# Edits to a minibinder against a DOMON-like domain-containing protein

The target was a DOMON-like domain-containing protein from Alphaproteobacteria.

Target sequence: MVPHPEYPPHAVEGVEVTADIRRGPSVLAYRVRGRMPKLPAPALPERTDALWKHTCFELFVKPAGGEGYFEYNFAPSTQWAAYRFDGYREGMRDQPLAAPLIEPLEDGIRVQVDLGGLPEGVWHVAITAVTEEADGAKSYWSAAHAPGPPDFHAPGSFVIEVPAG

Starting minibinder: GRIRFYFFQSPESNLPILLKGGILTALAPNGEIKMKKRVRFPEDEMSDEEAEREARRLAEEFVREYERREARRR

The two are predicted to dock like this:
Amino acid sequence: MVPHPEYPPHAVEGVEVTADIRRGPSVLAYRVRGRMPKLPAPALPERTDALWKHTCFELFVKPAGGEGYFEYNFAPSTQWAAYRFDGYREGMRDQPLAAPLIEPLEDGIRVQVDLGGLPEGVWHVAITAVTEEADGAKSYWSAAHAPGPPDFHAPGSFVIEVPAG
Amino acid sequence: GRIRFYFFQSPESNLPILLKGGILTALAPNGEIKMKKRVRFPEDEMSDEEAEREARRLAEEFVREYERREARRR
């Protein structure tokens, strides 16, 4: 992933992703290169808002043919969130989701999440992360950044296609 | 539908590399494609760990190829 140029990392050198995404049980591994960022304290694996204020790994899914999309937040604490939107930052509300399994890796997290409740058809996917370093440096990681300030919800972030069927 | 993909970053250049469907893609920060290459990547014949190692090897070779091309254009 690429850091947003307005928020350069200090000691984090990169964020990498390996993913197996399907309309059902899916797996993502997020791995940090360089110095590990500040990690939130371990917690119960509960739905929690505002996880992006600290080190947080994210998945966005936008089914083709409409304006709506879904956002998933996975924290190293094992806390998580799932939201649905009716359009760009509009109509935000909780998305029903069985609690994902978030497991620590030496250099990141592995996530098991069930995406079976999402609409069929082609999906456009964004993979993103927020890293907060011990010195307070925050960085915003994506495959693609829209012009201007960090905005993972921007249509230009959704550069990975999952075929229909 | 299902997709497996590997999103790496070059240590030397911080260049984002996507491997998806046997295609390596070098991306600019704005999502602009800088280079593409089709490779043989029989991921379904590998364990997850083997596939990740091979994907990283292919990505590293692709970065070196990209850098050689950019050096010739300067």
């Amino acid at each position: 992933m690429v850091p947003h140029p307005e928020y350069p990392p200090h000691a984090v050198e990169g964020v990498e992703v390996t993913a197996d995404i399907r309309r059902g049980p899916s797996v993502l591994a997020y791995r940090v290169r360089g110095r590990m960022p500040k990690l939130p304290a371990p917690a119960l694996p509960e739905r929690t808002d505002a996880l992006w204020k600290h080190t947080c790994f994210e998945l966005f899914v936008k089914p083709a043919g409409g304006e709506g999309y879904f956002e998933y937040n996975f924290a190293p604490s094992t806390q998580w969130a799932a939201y649905r939107f009716d359009g760009y930052r509009e109509g935000m509300r909780d998305q029903p989701l069985a609690a994902p399994l978030i497991e620590p890796l030496e250099d990141g997290i592995r996530v098991q999440v069930d995406l079976g409740g999402l609409p069929e058809g082609v999906w456009h996917v964004a993979i993103t992360a927020v890293t907060e370093e011990a010195d307070g440096a925050k960085s915003y990681w994506s495959a693609a950044h829209a012009p201007g300030p960090p905005d993972f919800h921007a249509p230009g972030s959704f550069v990975i296609e999952v075929p229909a069927g | 539908g299902r997709i497996r993909f590997y999103f790496f970053q070059s240590p030397e250049s911080n260049l984002p590399i996507l491997l998806k469907g046997g295609i390596l893609t070098a991306l600019a920060p704005n999502g602009e494609i800088k280079m593409k290459k089709r490779v043989r990547f029989p991921e379904d014949e590998m364990s997850d760990e083997e596939a990740e190692r091979e994907a990283r090897r292919l990505a590293e070779e692709f970065v070196r190829e990209y850098e050689r091309r950019e050096a010739r254009r300067r």

All structures and binding effects described here were computed, and would need confirmation by experiment.

## The loops, first strand and helix

The first design carried N30→D, in a binder loop where the asparagine only grazed target A144 and H145. Under this edit, predicted binding was essentially unaffected, and the starting design remained the baseline. The aspartate made the same marginal contact, so its charge probably had little to interact with.

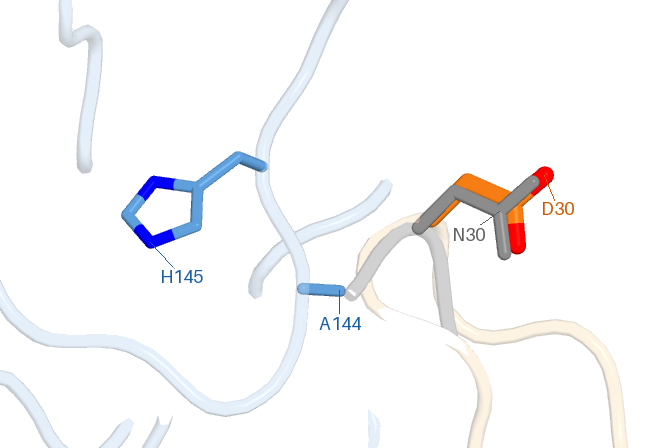
N30→D beside target A144 and H145, with the old side chain gray, the new one orange and target residues blue. Throughout, dashed lines are the polar contacts of just the one model drawn; the text goes by what most predictions agree on, which may be fewer bonds.

G1→M added a side chain to the binder's first residue, which had formed a backbone hydrogen bond with target G165. The computed effect on binding was unfavorable. Methionine rested against G165 without that bond, while binder R4 and P29 lost their packing against target D20 and V2, respectively. The added bulk may have disturbed the fit beyond the terminus.

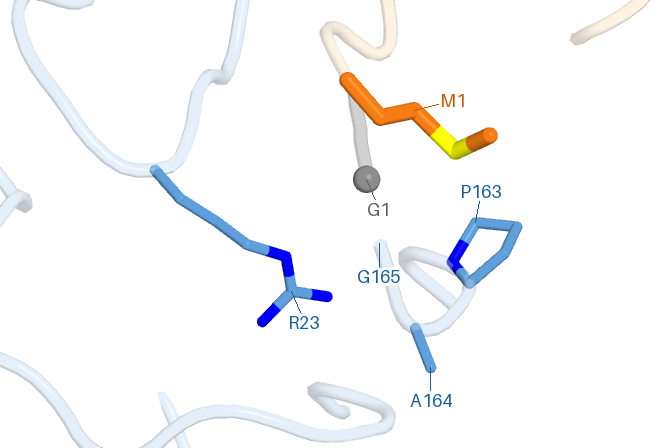
G1→M with target R23, P163, A164 and G165.

R4→K changed an arginine in the binder's first strand that lay against target D20. The variant was predicted to bind about as strongly as the baseline and was not kept. Lysine also lay against D20, suggesting that either long, positive side chain suited this acidic neighbor.

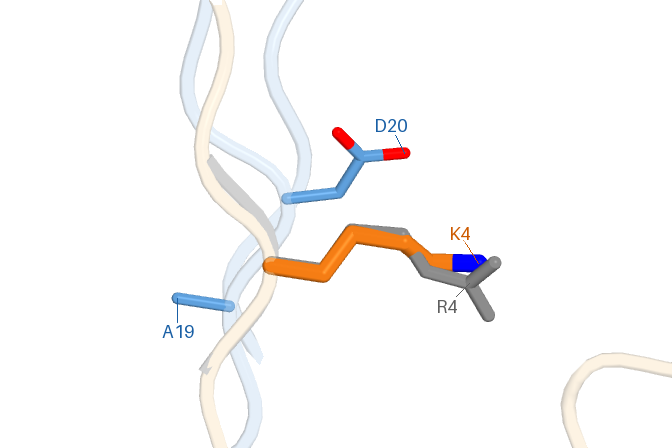
R4→K with target A19 and D20.

R4→I replaced the same arginine beside target D20 with a branched hydrophobic residue. Predicted binding went down. Isoleucine still touched D20, but the binder shifted, losing its backbone bond to target G165 and the contacts of its F5 with target A19 and I127. New contacts formed elsewhere, but apparently did not make up for these losses or the missing charge.

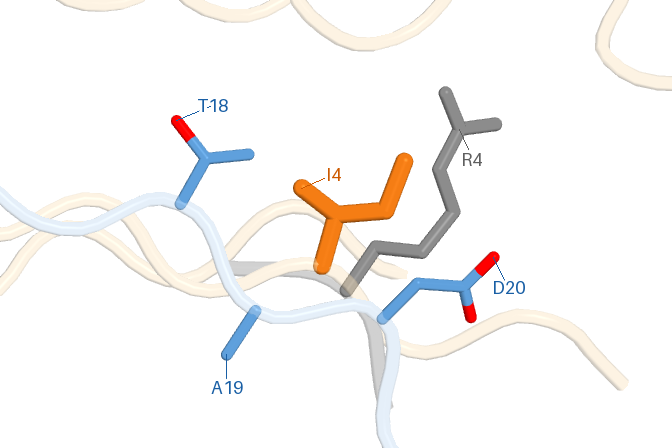
R4→I with target T18, A19 and D20.

In the binder's helix, E52→Q neutralized a glutamate that had formed a salt bridge with target R31. With this edit, modelled binding was worse. Glutamine made only slight contact with target T18 and R31. Since the two side chains are similar in size, the lost attraction to R31 was the likely cause.

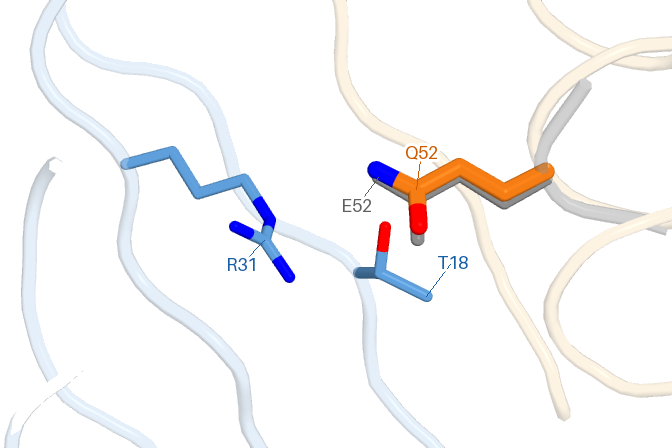
E52→Q with target T18 and R31.

## The second strand and the target's N-terminus

P16→S altered a proline in the binder's second strand that had rested on target V2. The predicted effect on binding was strongly favorable, and this design became the baseline. Serine hydrogen-bonded to the backbone of V2 and packed against target A143. Binder F7 also gained contacts with target I127 and I160, and binder F8 formed a backbone hydrogen bond with target M1. Proline lacks an amide hydrogen and restricts backbone geometry, so its removal may have let both strands settle against the target. That effect could not be separated from the contribution of serine itself.

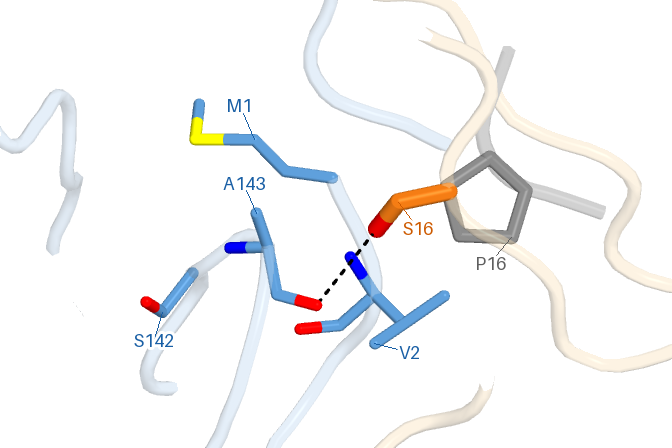
P16→S with target M1, V2, S142 and A143.

## Along the strand paired with the target

Q9→E placed a negative charge in the binder's first strand, where glutamine had hydrogen-bonded to the backbone of target E13 and touched G14. In the model, this variant bound less strongly than the baseline. Glutamate formed a salt bridge with target R33 and a hydrogen bond to the V15 backbone, but it also sat close to target E16. Repulsion between the two acids may have outweighed the new bonds.

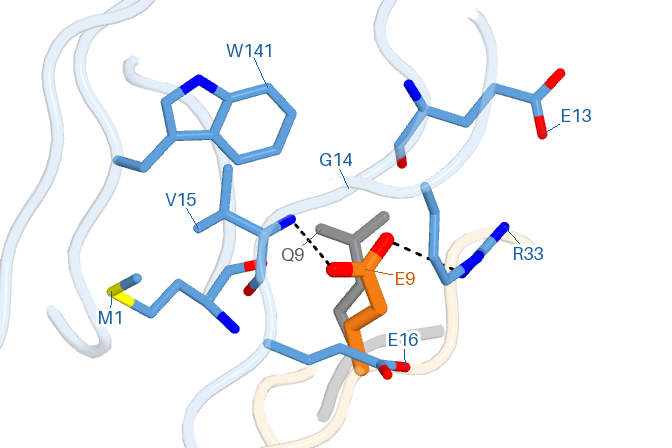
Q9→E with target E13, G14, V15, E16 and R33.

R4→Y put an aromatic ring in place of the binder arginine, which in this baseline formed a salt bridge with target D20. Computed binding fell. Tyrosine lay against target T18 instead, binder F5 and F7 both lost contact with target I127, and the backbone bond to target G165 disappeared. Packing on T18 was apparently a poor substitute for the charge pair.

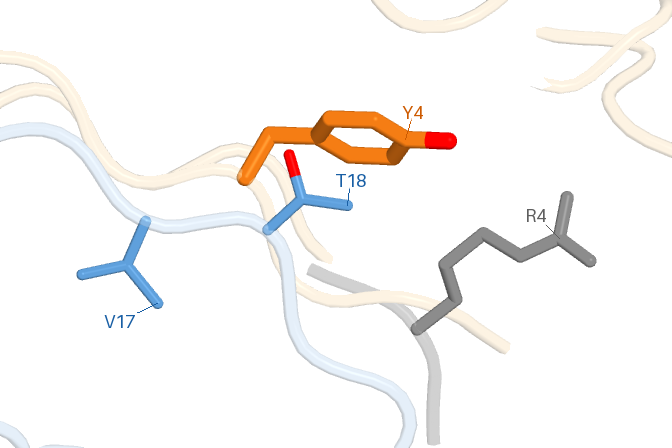
R4→Y with target V17 and T18, the old binder overlaid on the new pose.

R4→A cut the same partner of target D20 back to a methyl group. Under this edit, predicted binding was worse. Alanine scarcely reached target A19 and D20, and the hydrogen bonds from binder F8 and S16 to the target's N-terminus were lost. Small, branched and aromatic replacements had all fared worse while lysine was tolerated, which pointed to a need for positive charge here.

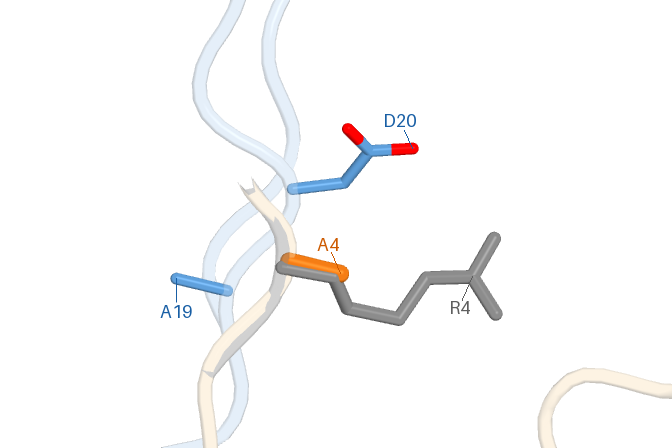
R4→A with target A19 and D20.

Q9→P replaced the binder glutamine that contacted target E13 and G14. The computed effect on binding was negligible, and the baseline stood. Proline fitted against target G14, V15, E16 and R33, and its backbone hydrogen-bonded to R33. These gains may have been offset by the loss of the bonds from binder F8 and S16 to target M1 and V2.

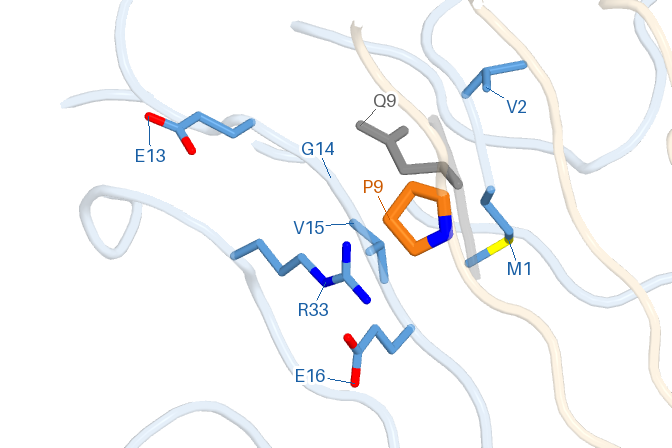
Q9→P with target G14, V15, E16 and R33.

I3→T made the start of the binder's first strand smaller and more polar. Isoleucine had formed a backbone hydrogen bond with target I21 and packed against both I21 and V162. The variant was predicted to bind more strongly than the baseline, and the edit was carried forward alongside P16→S. Threonine kept the backbone bond and the V162 contact but no longer packed against I21, and binder G1 lost its bond to target G165. The contacts did not explain the improvement.

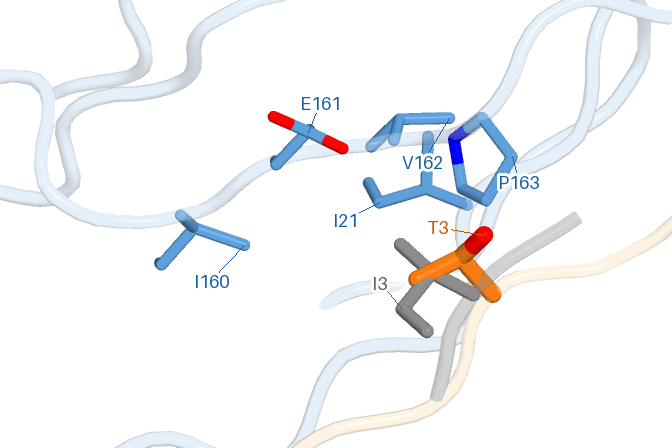
I3→T with target I21, I160, E161, V162 and P163.

## The charged surface around target D20 and E16

R2→W changed a binder loop arginine that formed a salt bridge with target D20 while lying against the like-charged target R22. Predicted binding dropped. Tryptophan touched both residues but could not form a salt bridge. The attraction to D20 was probably worth more than any relief from repulsion by R22.

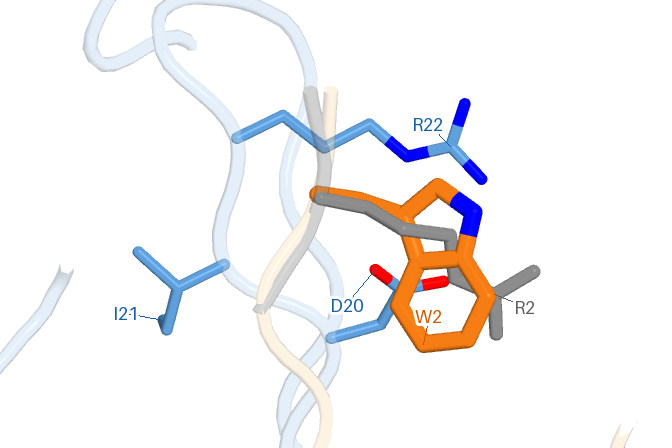
R2→W with target D20, I21 and R22.

E52→Y exchanged the binder glutamate paired with target R31 for an aromatic residue. With this edit, modelled binding was about the same, and glutamate was retained. Tyrosine lay against R31 and hydrogen-bonded to target E16. These contacts plausibly compensated for the salt bridge in a way that glutamine had not, suggesting that the position needed to engage the target but did not have to be charged.

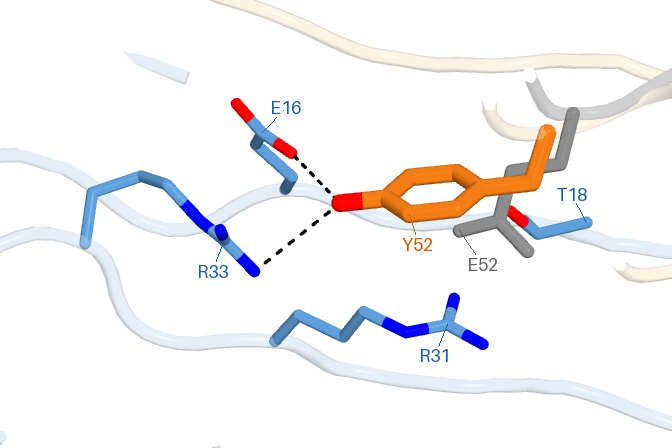
E52→Y with target E16, T18, R31 and R33.

F8→R replaced a phenylalanine in the binder's first strand that rested on target E16 and shared a backbone hydrogen bond with target M1. The predicted effect on binding was unfavorable. Arginine kept both contacts and added a salt bridge with E16, but came close to target R33. As with Q9→E, a new charge near the E16 and R33 pair attracted one member and approached a like charge in the other, which may explain the net loss.

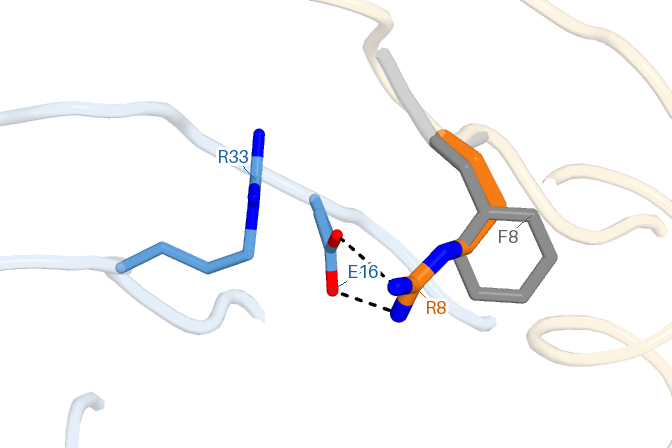
F8→R with target E16 and R33.

## The hydrophobic patch and its rim

F7→I altered a binder strand residue whose ring touched target I127, A143 and I160, and whose backbone bonded to target V17. The variant appeared in the model to bind more strongly, and it became the baseline. Isoleucine kept the backbone bond and packed against target M1, V17 and I127, while binder Q9 gained a hydrogen bond to the M1 backbone. A smaller, nonaromatic side chain may have fitted better between the target's strand and its N-terminus.

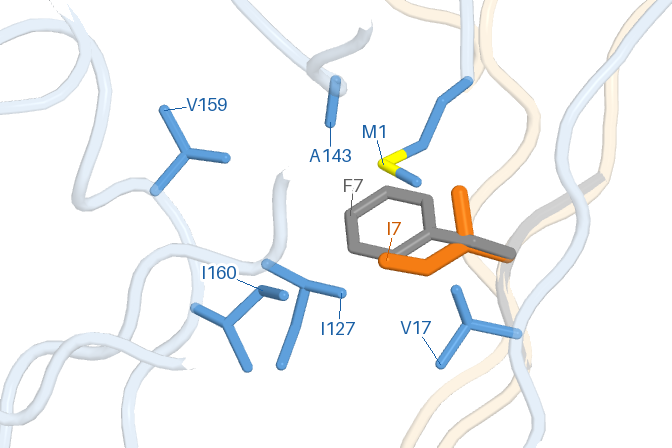
F7→I with target M1, V17, I127, A143 and I160.

I7→M substituted a flexible, unbranched chain for the binder isoleucine now contacting target M1, V17 and I127. Computed binding held roughly steady, so isoleucine stayed. Methionine preserved the backbone bond to V17 and touched target M1 and A143. Neither branching nor the I127 contact seemed essential, consistent with a general preference for a nonaromatic hydrophobic residue here.

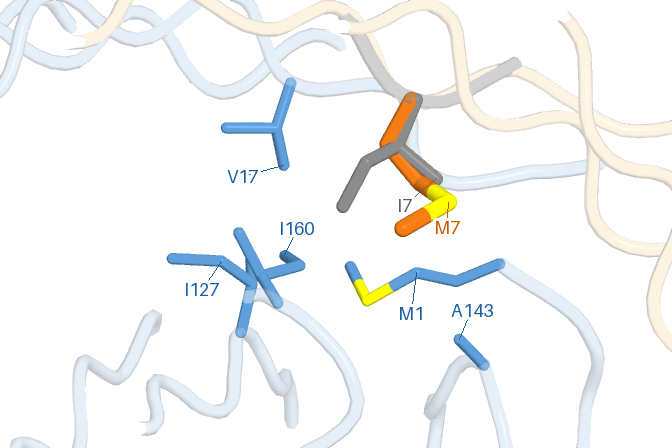
I7→M with target M1, V17, I127, A143 and I160.

Q9→Y enlarged the binder glutamine, which in this baseline touched target G14 and E16 and hydrogen-bonded to E16 and the M1 backbone. Under this edit, predicted binding was little changed, and the edit was not adopted. Tyrosine spread across target M1, V2, P3, E13, G14 and W141, with a hydrogen bond from its backbone to E16. The broader packing may simply have balanced the loss of glutamine's polar contacts.

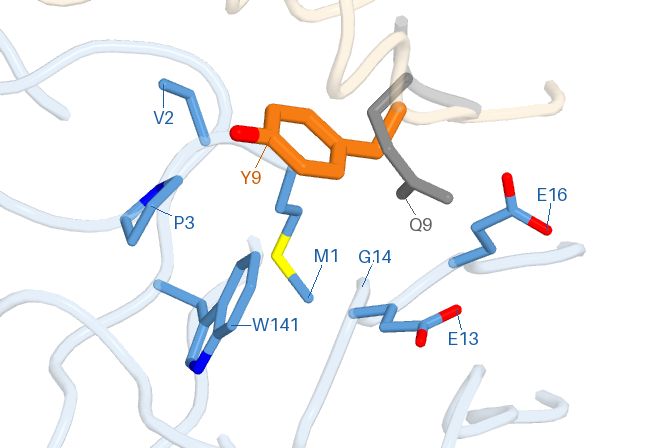
Q9→Y with target M1, V2, P3, E13, G14, E16 and W141.

F5→I reduced a binder strand residue that reached target A19, I21, I127 and I160 and formed a backbone hydrogen bond with A19. The modelled effect on binding was neutral, and phenylalanine was kept. Isoleucine retained the backbone bond but packed only against I160, while binder Q9 traded its bonds to target M1 and E16 for one to the E13 backbone. The full reach of the ring was apparently dispensable while the strands stayed paired.

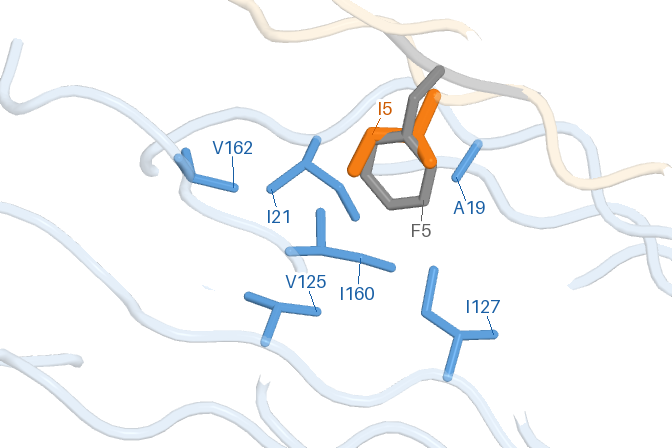
F5→I with target A19, I21, I127 and I160.

## The interface as a whole

The best design combined I3→T + F7→I + P16→S. It was predicted to bind far better than the starting design, and its interface was modelled with confidence.

Final minibinder: GRTRFYIFQSPESNLSILLKGGILTALAPNGEIKMKKRVRFPEDEMSDEEAEREARRLAEEFVREYERREARRR

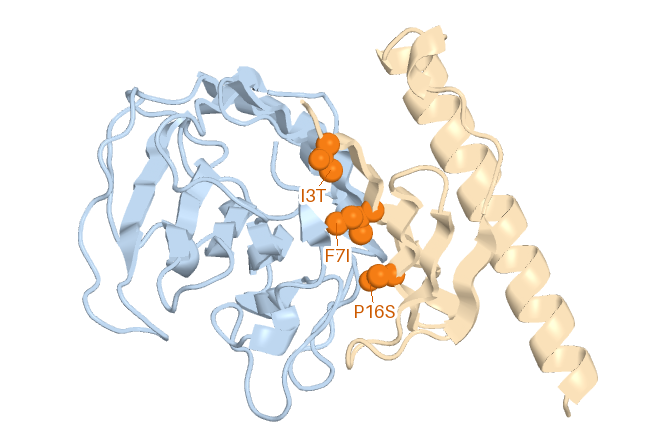
The final complex, with the target pale blue, the binder pale orange and the side chains from I3→T + F7→I + P16→S as orange spheres.

The predictions favored a binder whose first strand paired with the target through backbone hydrogen bonds, running from binder positions 3, 5 and 7 to target I21, A19 and V17. Threonine was preferred to isoleucine at position 3, phenylalanine and isoleucine both served at 5, and a nonaromatic hydrophobic residue suited 7. In the second strand, serine was much preferred to proline at 16, beside target V2 and A143. Binder L18 and K20 against target I160, and P29 against target V2 and H145, extended this surface but were not varied.

On the charged surface, the predictions favored arginine at binder position 2 and arginine or lysine at 4, both facing target D20. Position 52 called for a side chain able to engage target R31, such as glutamate or tyrosine. Near target E16 and R33, uncharged binder residues did best: phenylalanine at 8, and glutamine, proline or tyrosine at 9. The predictions argued against replacing the binder's terminal glycine with methionine, removing positive charge beside target D20, and adding a charge at 8 or 9 that gained a salt bridge while approaching a like charge.